User: The target is a SAM domain-containing protein from Bdelloidea, possibly just one domain of it: MLTNQPNGSSRTPPESAPSTPSSSESCSESGKDLIKQLTVDDVKNWVGQTRFHDLAETWYQYNVNGKELLEISKTGHLTNGTLILSGYELVQFQVILNRFGFELELE

The starting binder is a nanobody: EVQLQASGGGLVQAGGSLRLSCAASRSLSRYLRHGWYRQAPGKQRELVASISVVNTKKYPDSVKGRFAISRDNAENTVYLQMNSLKPEDTAVYYCNTQRSPNLEFWGQGTQVTVSS

A model of the two together, with the target as the first chain:
Amino acid sequence: MLTNQPNGSSRTPPESAPSTPSSSESCSESGKDLIKQLTVDDVKNWVGQTRFHDLAETWYQYNVNGKELLEISKTGHLTNGTLILSGYELVQFQVILNRFGFELELE
Amino acid sequence: EVQLQASGGGLVQAGGSLRLSCAASRSLSRYLRHGWYRQAPGKQRELVASISVVNTKKYPDSVKGRFAISRDNAENTVYLQMNSLKPEDTAVYYCNTQRSPNLEFWGQGTQVTVSS
Repeated sequence: MLTNQPNGSSRTPPESAPSTPSSSESCSESGKDLIKQLTVDDVKNWVGQTRFHDLAETWYQYNVNGKELLEISKTGHLTNGTLILSGYELVQFQVILNRFGFELELE
Repeated sequence: EVQLQASGGGLVQAGGSLRLSCAASRSLSRYLRHGWYRQAPGKQRELVASISVVNTKKYPDSVKGRFAISRDNAENTVYLQMNSLKPEDTAVYYCNTQRSPNLEFWGQGTQVTVSS
């Protein structure tokens, strides 16, 4: 499934934007404001509950807090330029982080 | 603005247990952190337990192993289970929620009295 999913033939996405989930799936600023405030310990715990759990200890060692989480989602890098995620893994991470942001907004 | 209502306090014998509840008027998931604090007469208010939006929990050594914080998002309620209570746990207990490090809200206190 690395190609787009035009297979949603019974479900035709408008604008054919299935290849750019980050723009249409971004959480609101409210969700991002809460994510930014996660501590390094919070991020370790959150990452440990996701499919990226194997990275939790490494990201702890890099002092990844909520601000760095958002930077990784945006660029794949830490603010100091260190490459963390790229390609498919970055896209998967963006989906998971955006879902978390939307969950933080729910009432 | 969130409103918090603490309950569950009372008089209990040493060695007993109590469960405190903090009902919130808004979804718990909108707030970074929830906590329980206590204040005995003549003493400073101190943290007893905290839980983050991602379930990171912290306790001071004085209650570790005896107290447990939890939350129920469906009921918008944060709990403090207090076991093996001691007379020195006697205090007014307050719940607190933090939207951000500099924006927090407090409930009214509930009295816990532990008799020997």

Where does it sit?

Expert: Numbering each chain sequentially, the binder's CDR2 loop meets a helical surface around target Asp41, Asp42, Trp46, Phe100 and Leu104. CDR1 and CDR3 touch target Gln37, and CDR1 also reaches the terminal Glu107. Every structure and binding outcome here comes from computation rather than experiment.

User: Binder Val54 rests against target Asp42, Trp46 and Phe100. Does Val54→Arg compromise binding?

Expert: Yes, predicted binding suffers greatly, and no reliable pose emerges. A long, charged side chain probably fits poorly against this partly aromatic patch, despite the nearby acid.

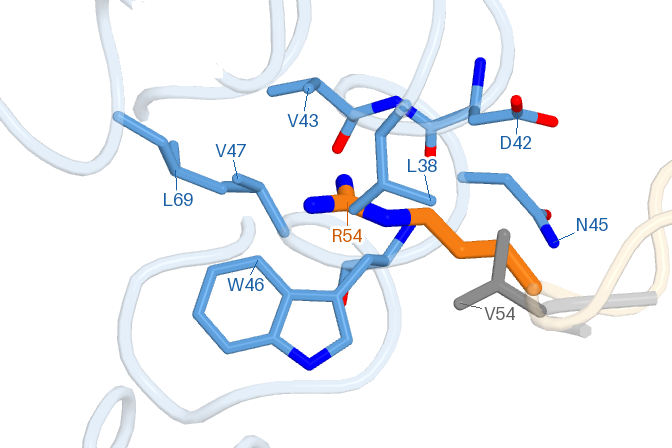
Val54→Arg overlaid on the earlier pose, with the old side chain gray, the new one orange, and target residues, including Asp42 and Trp46, blue. Here and below, any dashes link polar atoms that lie close in one sampled model; a bond that most other predictions lack is treated as absent in the text.

User: Binder Thr56 touches target Asp41 and hydrogen-bonds to Asp42. Does the Thr56→Asn variant lose affinity?

Expert: Yes, much of the predicted affinity is lost, and its placement is uncertain. Asparagine's polar atoms lie farther out, perhaps misaligning that bond.

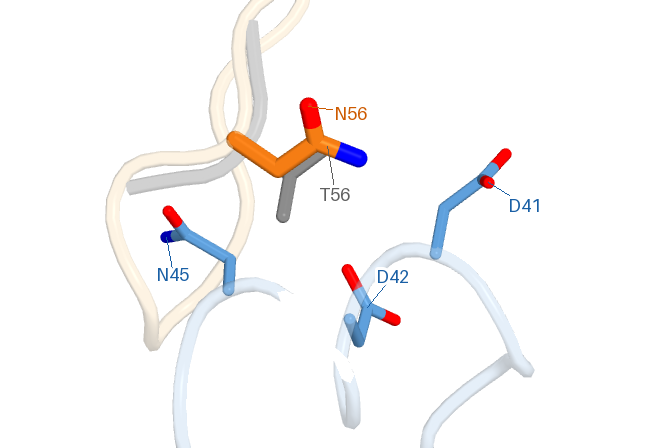
Thr56→Asn overlaid on the earlier pose beside target Asp41, Asp42 and Asn45.

User: Binder Ser29, in CDR1, grazes target Glu103 and Leu104. What does Ser29→Met do to the strength of the complex?

Expert: Nothing notable is predicted. Methionine only brushes the same residues, apparently burying little extra surface. The starting design remains the incumbent, the best so far.

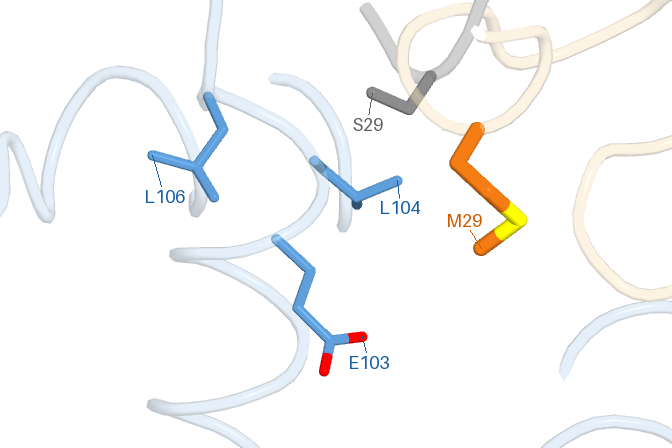
Ser29→Met near target Glu103, Leu104 and Leu106.

User: Would Thr56→Ser, at the contact with target Asp41 and Asp42, hurt how this binder sticks?

Expert: Yes, it's predicted to hurt badly, leaving no dependable pose. Serine keeps the hydroxyl, so threonine's methyl probably matters too, for packing or for orienting that hydroxyl.

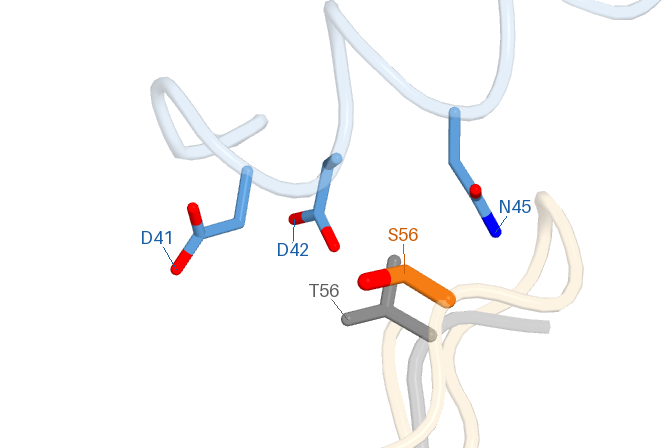
Thr56→Ser beside target Asp41, Asp42 and Asn45.

User: Binder Arg30, in CDR1, forms a salt bridge with target Glu107. Is Arg30→His likely to make the binder stickier?

Expert: Yes, it's predicted to be stickier, and it becomes the incumbent. Histidine hydrogen-bonds to the backbone of target Glu103 and Glu105 and lies against Leu106, which binder Arg99 now touches too. A compact ring fitted against the target's tail may be worth more than a flexible salt bridge.

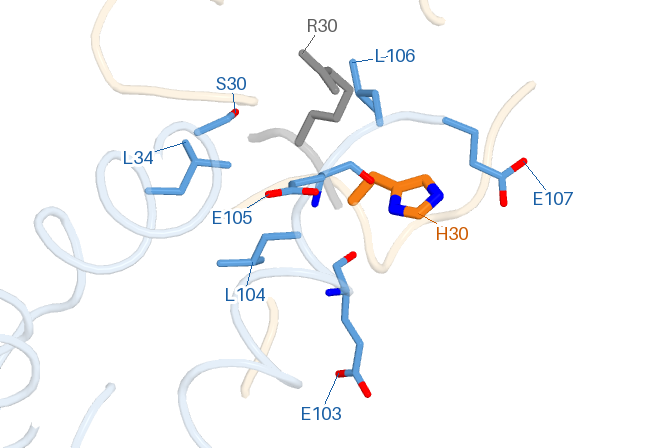
Arg30→His with target residues including Glu103, Glu105, Leu106 and Glu107.

User: In this incumbent, binder Thr56 hydrogen-bonds to target Asp42 and Asn45. Predict the outcome of Thr56→Asn on complex formation.

Expert: Complex formation is predicted to be strongly disfavoured, with no trustworthy pose. The amide again seems a poor substitute for threonine's short, branched side chain.

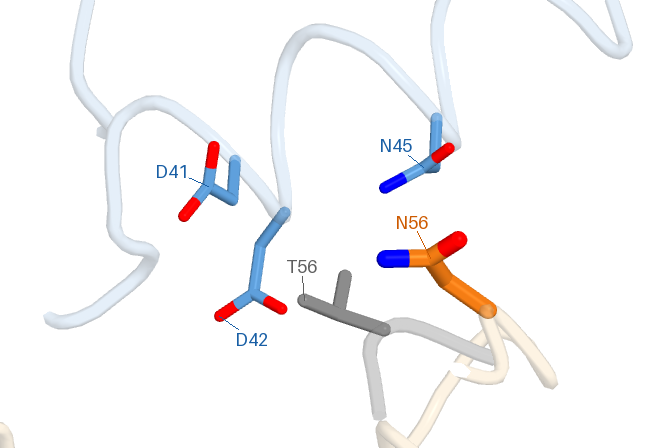
Thr56→Asn beside target Asp41, Asp42 and Asn45.

User: Does Thr56→Val, removing the binder hydroxyl near target Asp42 and Asn45, compromise binding?

Expert: Yes, severely in the prediction, and the pose is unresolved. Valine keeps threonine's shape, but its side chain cannot hydrogen-bond. Together with serine, this suggests that both shape and hydroxyl are needed.

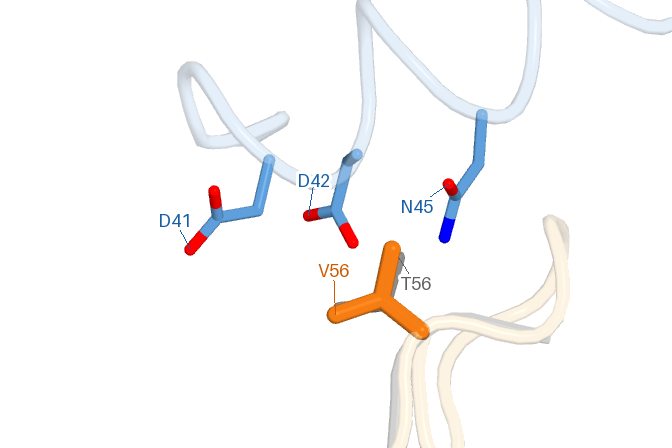
Thr56→Val overlaid on the earlier pose near target Asp41, Asp42 and Asn45.

User: Binder Val54 still nestles against target Asp42, Trp46 and Phe100, with a backbone hydrogen bond to Gln49. Does Val54→Ser cost affinity?

Expert: Yes, computed affinity falls sharply, with no convincing placement. Serine is smaller and arginine larger, but both are polar, so the patch probably prefers a compact hydrophobic group.

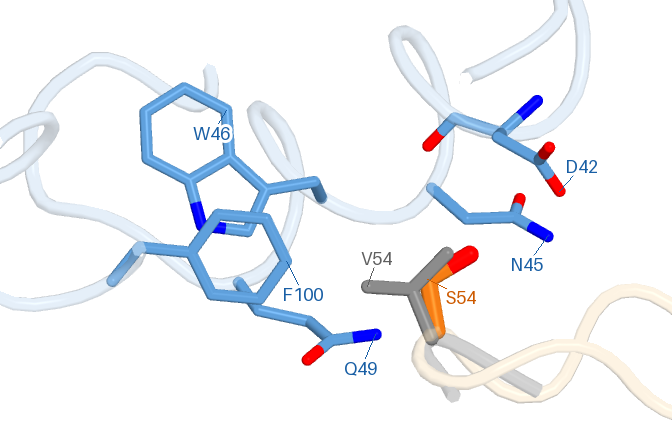
Val54→Ser overlaid on the earlier pose near target Asp42, Trp46 and Phe100.

User: Binder Val53 leans on target Leu104. What does Val53→Phe do to the strength of the complex?

Expert: It greatly weakens the modelled complex, whose arrangement becomes uncertain. Phenylalanine is hydrophobic too, but its ring may be too bulky here.

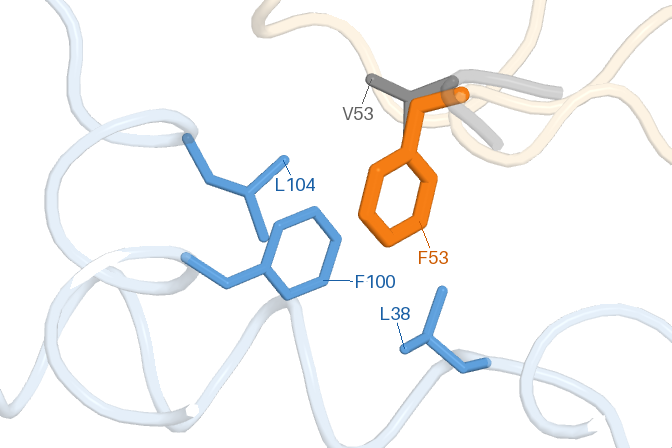
Val53→Phe overlaid on the earlier pose near target Leu38, Phe100 and Leu104.

User: Binder Leu32, in CDR1, contacts target Leu34, Gln37 and Leu104. Would Leu32→Met hurt binding?

Expert: Yes, it's predicted to hurt. Methionine trades target Gln37 for Leu38. Binder Arg33 and Arg99 gain polar contacts, but His30 loses its bond to target Glu105, and binder Arg99 no longer rests on target Leu106. The flexible chain may seat the loops less well.

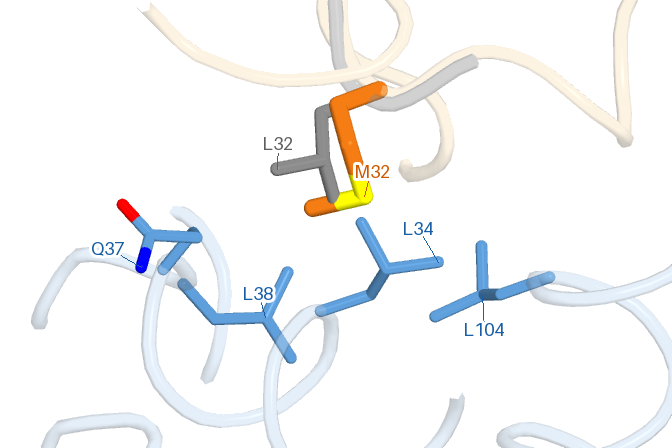
Leu32→Met among target Leu34, Gln37, Leu38 and Leu104.

User: Is Leu32→Phe, at that same contact with target Leu34, Gln37 and Leu104, likely to make the binder stickier?

Expert: No, it's expected to be far less sticky, and no clear pose emerges. Taken with methionine, this suggests that leucine's shape matters beyond its hydrophobicity.

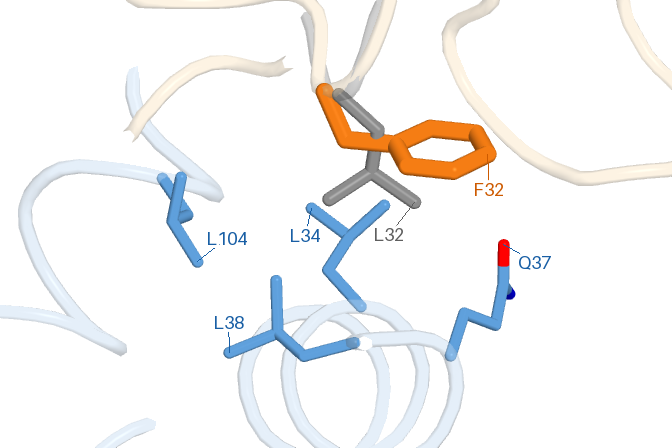
Leu32→Phe among target Leu34, Gln37, Leu38 and Leu104.

User: Binder Pro101, in CDR3, sits against target Gln37. Predict the outcome of Pro101→Ser.

Expert: Complex formation is predicted to be strongly favoured, and the mutation joins His30 in the incumbent. Serine hydrogen-bonds to target Gln37 through both backbone and side chain. Replacing proline frees a backbone NH and adds a hydroxyl, which plausibly suits glutamine's amide.

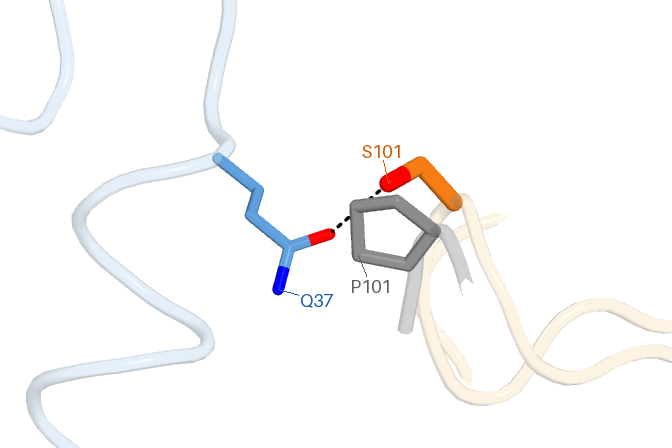
Pro101→Ser beside target Gln37.

User: Binder Ser100 only skims target Leu34 and Gln37. Does Ser100→Asn compromise binding relative to the incumbent?

Expert: No, predicted binding about matches it, and serine stays. Asparagine is similarly peripheral. Elsewhere, binder His30 and Arg99 gain contacts while Leu32 loses touch with target Leu104, changes that may cancel.

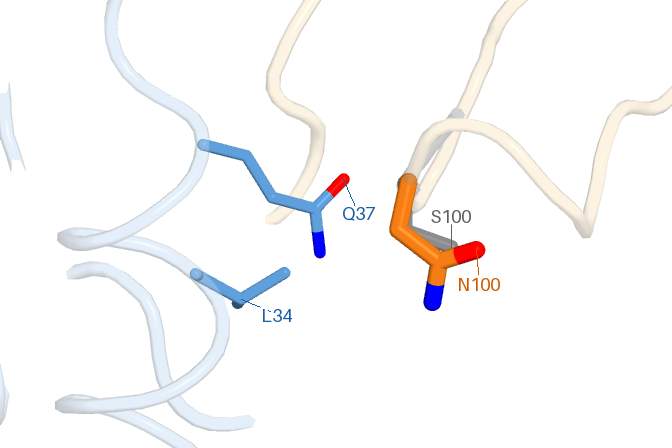
Ser100→Asn near target Leu34 and Gln37.

User: Binder Leu28, in CDR1, makes no lasting contact with the target. Does the Leu28→Ile variant lose affinity?

Expert: No, it gains predicted affinity and is carried forward. Isoleucine makes no lasting contact either. However, binder His30 gains contact with target Leu104 and exchanges a bond to the Glu103 backbone for one to Glu107, while binder Arg99 bonds to the backbone of target Glu105. The effect may be indirect, through loop shape.

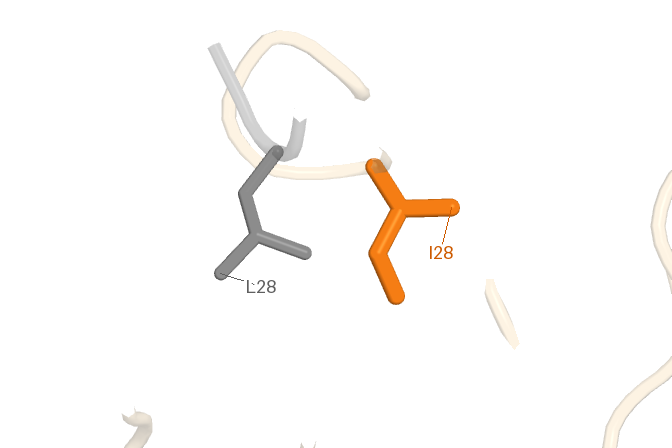
Leu28→Ile, with no target residue close enough to draw.

User: Binder His30 now lies against target Leu104 and Leu106 and bonds to the backbone of Leu106 and Glu107. What does His30→Lys do to the complex?

Expert: It's predicted to weaken it. Lysine replaces those contacts with a salt bridge to target Glu103, and binder Arg99 loses its bond to target Leu106. Charge apparently cannot make up for the ring's fit.

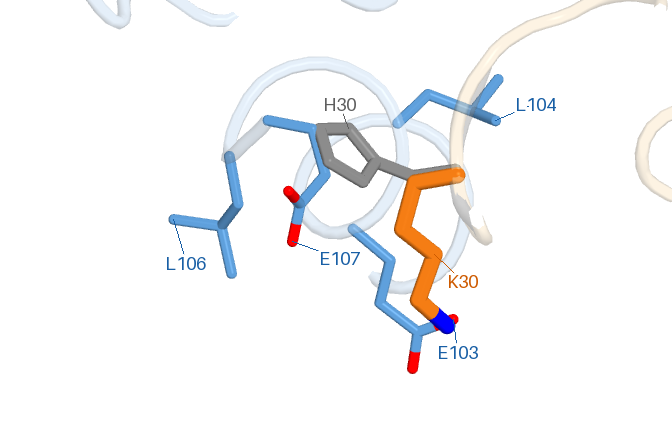
His30→Lys near target Glu103, Leu104, Leu106 and Glu107.

User: Would His30→Arg, restoring the original binder residue at that same contact with the target's tail, hurt binding?

Expert: Yes, it's expected to hurt. Arginine touches target Leu106 and bonds to the Glu103 backbone, and binder Arg26 gains a salt bridge with target Glu107. Even so, histidine seems to fit better than either long, positive side chain.

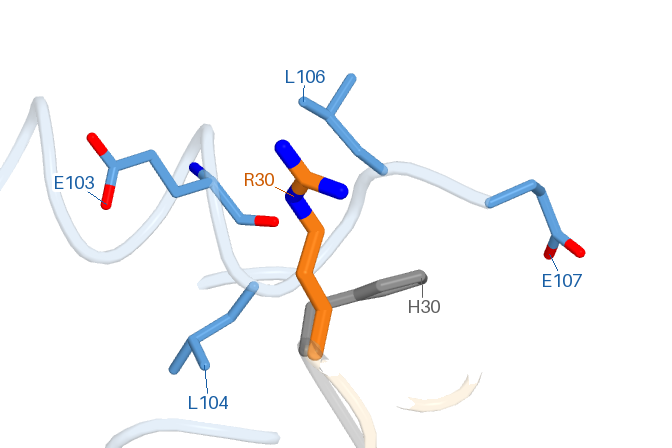
His30→Arg near target Glu103, Leu104, Leu106 and Glu107.

User: Binder Ser52, in CDR2, hydrogen-bonds to target Asp42. Is Ser52→Tyr likely to make the binder stickier?

Expert: No, it's predicted to be much less sticky, without a credible pose. Tyrosine carries its hydroxyl on a large ring that probably crowds the site.

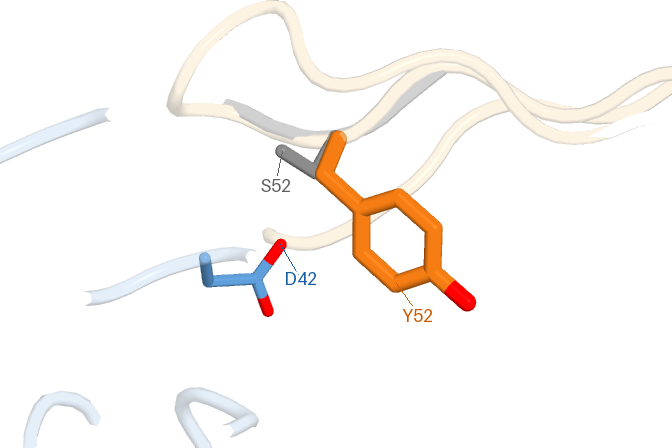
Ser52→Tyr overlaid on the earlier pose beside target Asp42.

User: Binder Glu104, in CDR3, has no consistent target partner. Predict the outcome of Glu104→Asp.

Expert: It's predicted to leave complex formation essentially unaffected, so glutamate stays. Aspartate keeps the charge and also finds no regular partner, which likely explains the result.

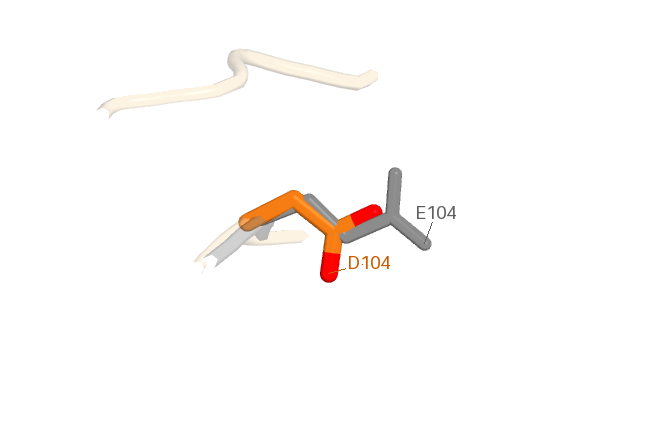
Glu104→Asp, with no target residue close enough to draw.

User: Binder Thr56 currently touches target Asp41 and bonds to Asp42. Does Thr56→Asn compromise binding in this incumbent?

Expert: Yes, predicted binding is far worse. Asparagine still touches target Asp41 but lacks the bond to Asp42, supporting the idea that threonine places its hydroxyl precisely.

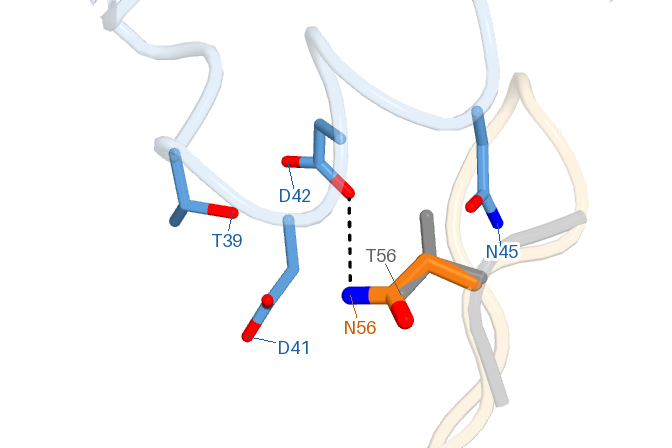
Thr56→Asn beside target Thr39, Asp41, Asp42 and Asn45.

User: Which design comes out best overall?

Expert: The one carrying Leu28→Ile, Arg30→His and Pro101→Ser. It has a confidently modelled interface and is predicted to bind far better than the start: EVQLQASGGGLVQAGGSLRLSCAASRSISHYLRHGWYRQAPGKQRELVASISVVNTKKYPDSVKGRFAISRDNAENTVYLQMNSLKPEDTAVYYCNTQRSSNLEFWGQGTQVTVSS

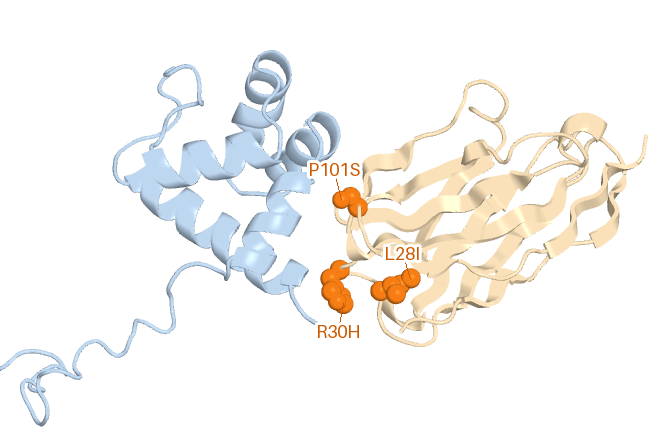
The final complex, with the target pale blue, the binder pale orange, and binder Ile28, His30 and Ser101 as orange spheres.

User: What does this target want from a binder?

Expert: The predictions favour small hydroxyl side chains facing target Asp42: binder Ser52 and Thr56, the latter apparently needing its methyl too. Binder Arg33 and Lys58 add salt bridges to target Asp42 and Asp41 respectively, though no variant tests them.

They also favour branched hydrophobic residues: binder Val54 against target Trp46 and Phe100, and binder Leu32 and Val53 against target Leu104. Binder His30 and Arg99 hold the backbone of the target's tail, perhaps helped indirectly by Ile28, while binder Ser101 hydrogen-bonds to target Gln37.

On the binder, the predictions argue against aromatic bulk at 32, 52 and 53, methionine at 32, polar residues at 54, even conservative changes at 56, and long, positive side chains at 30, however acidic the neighbouring tail.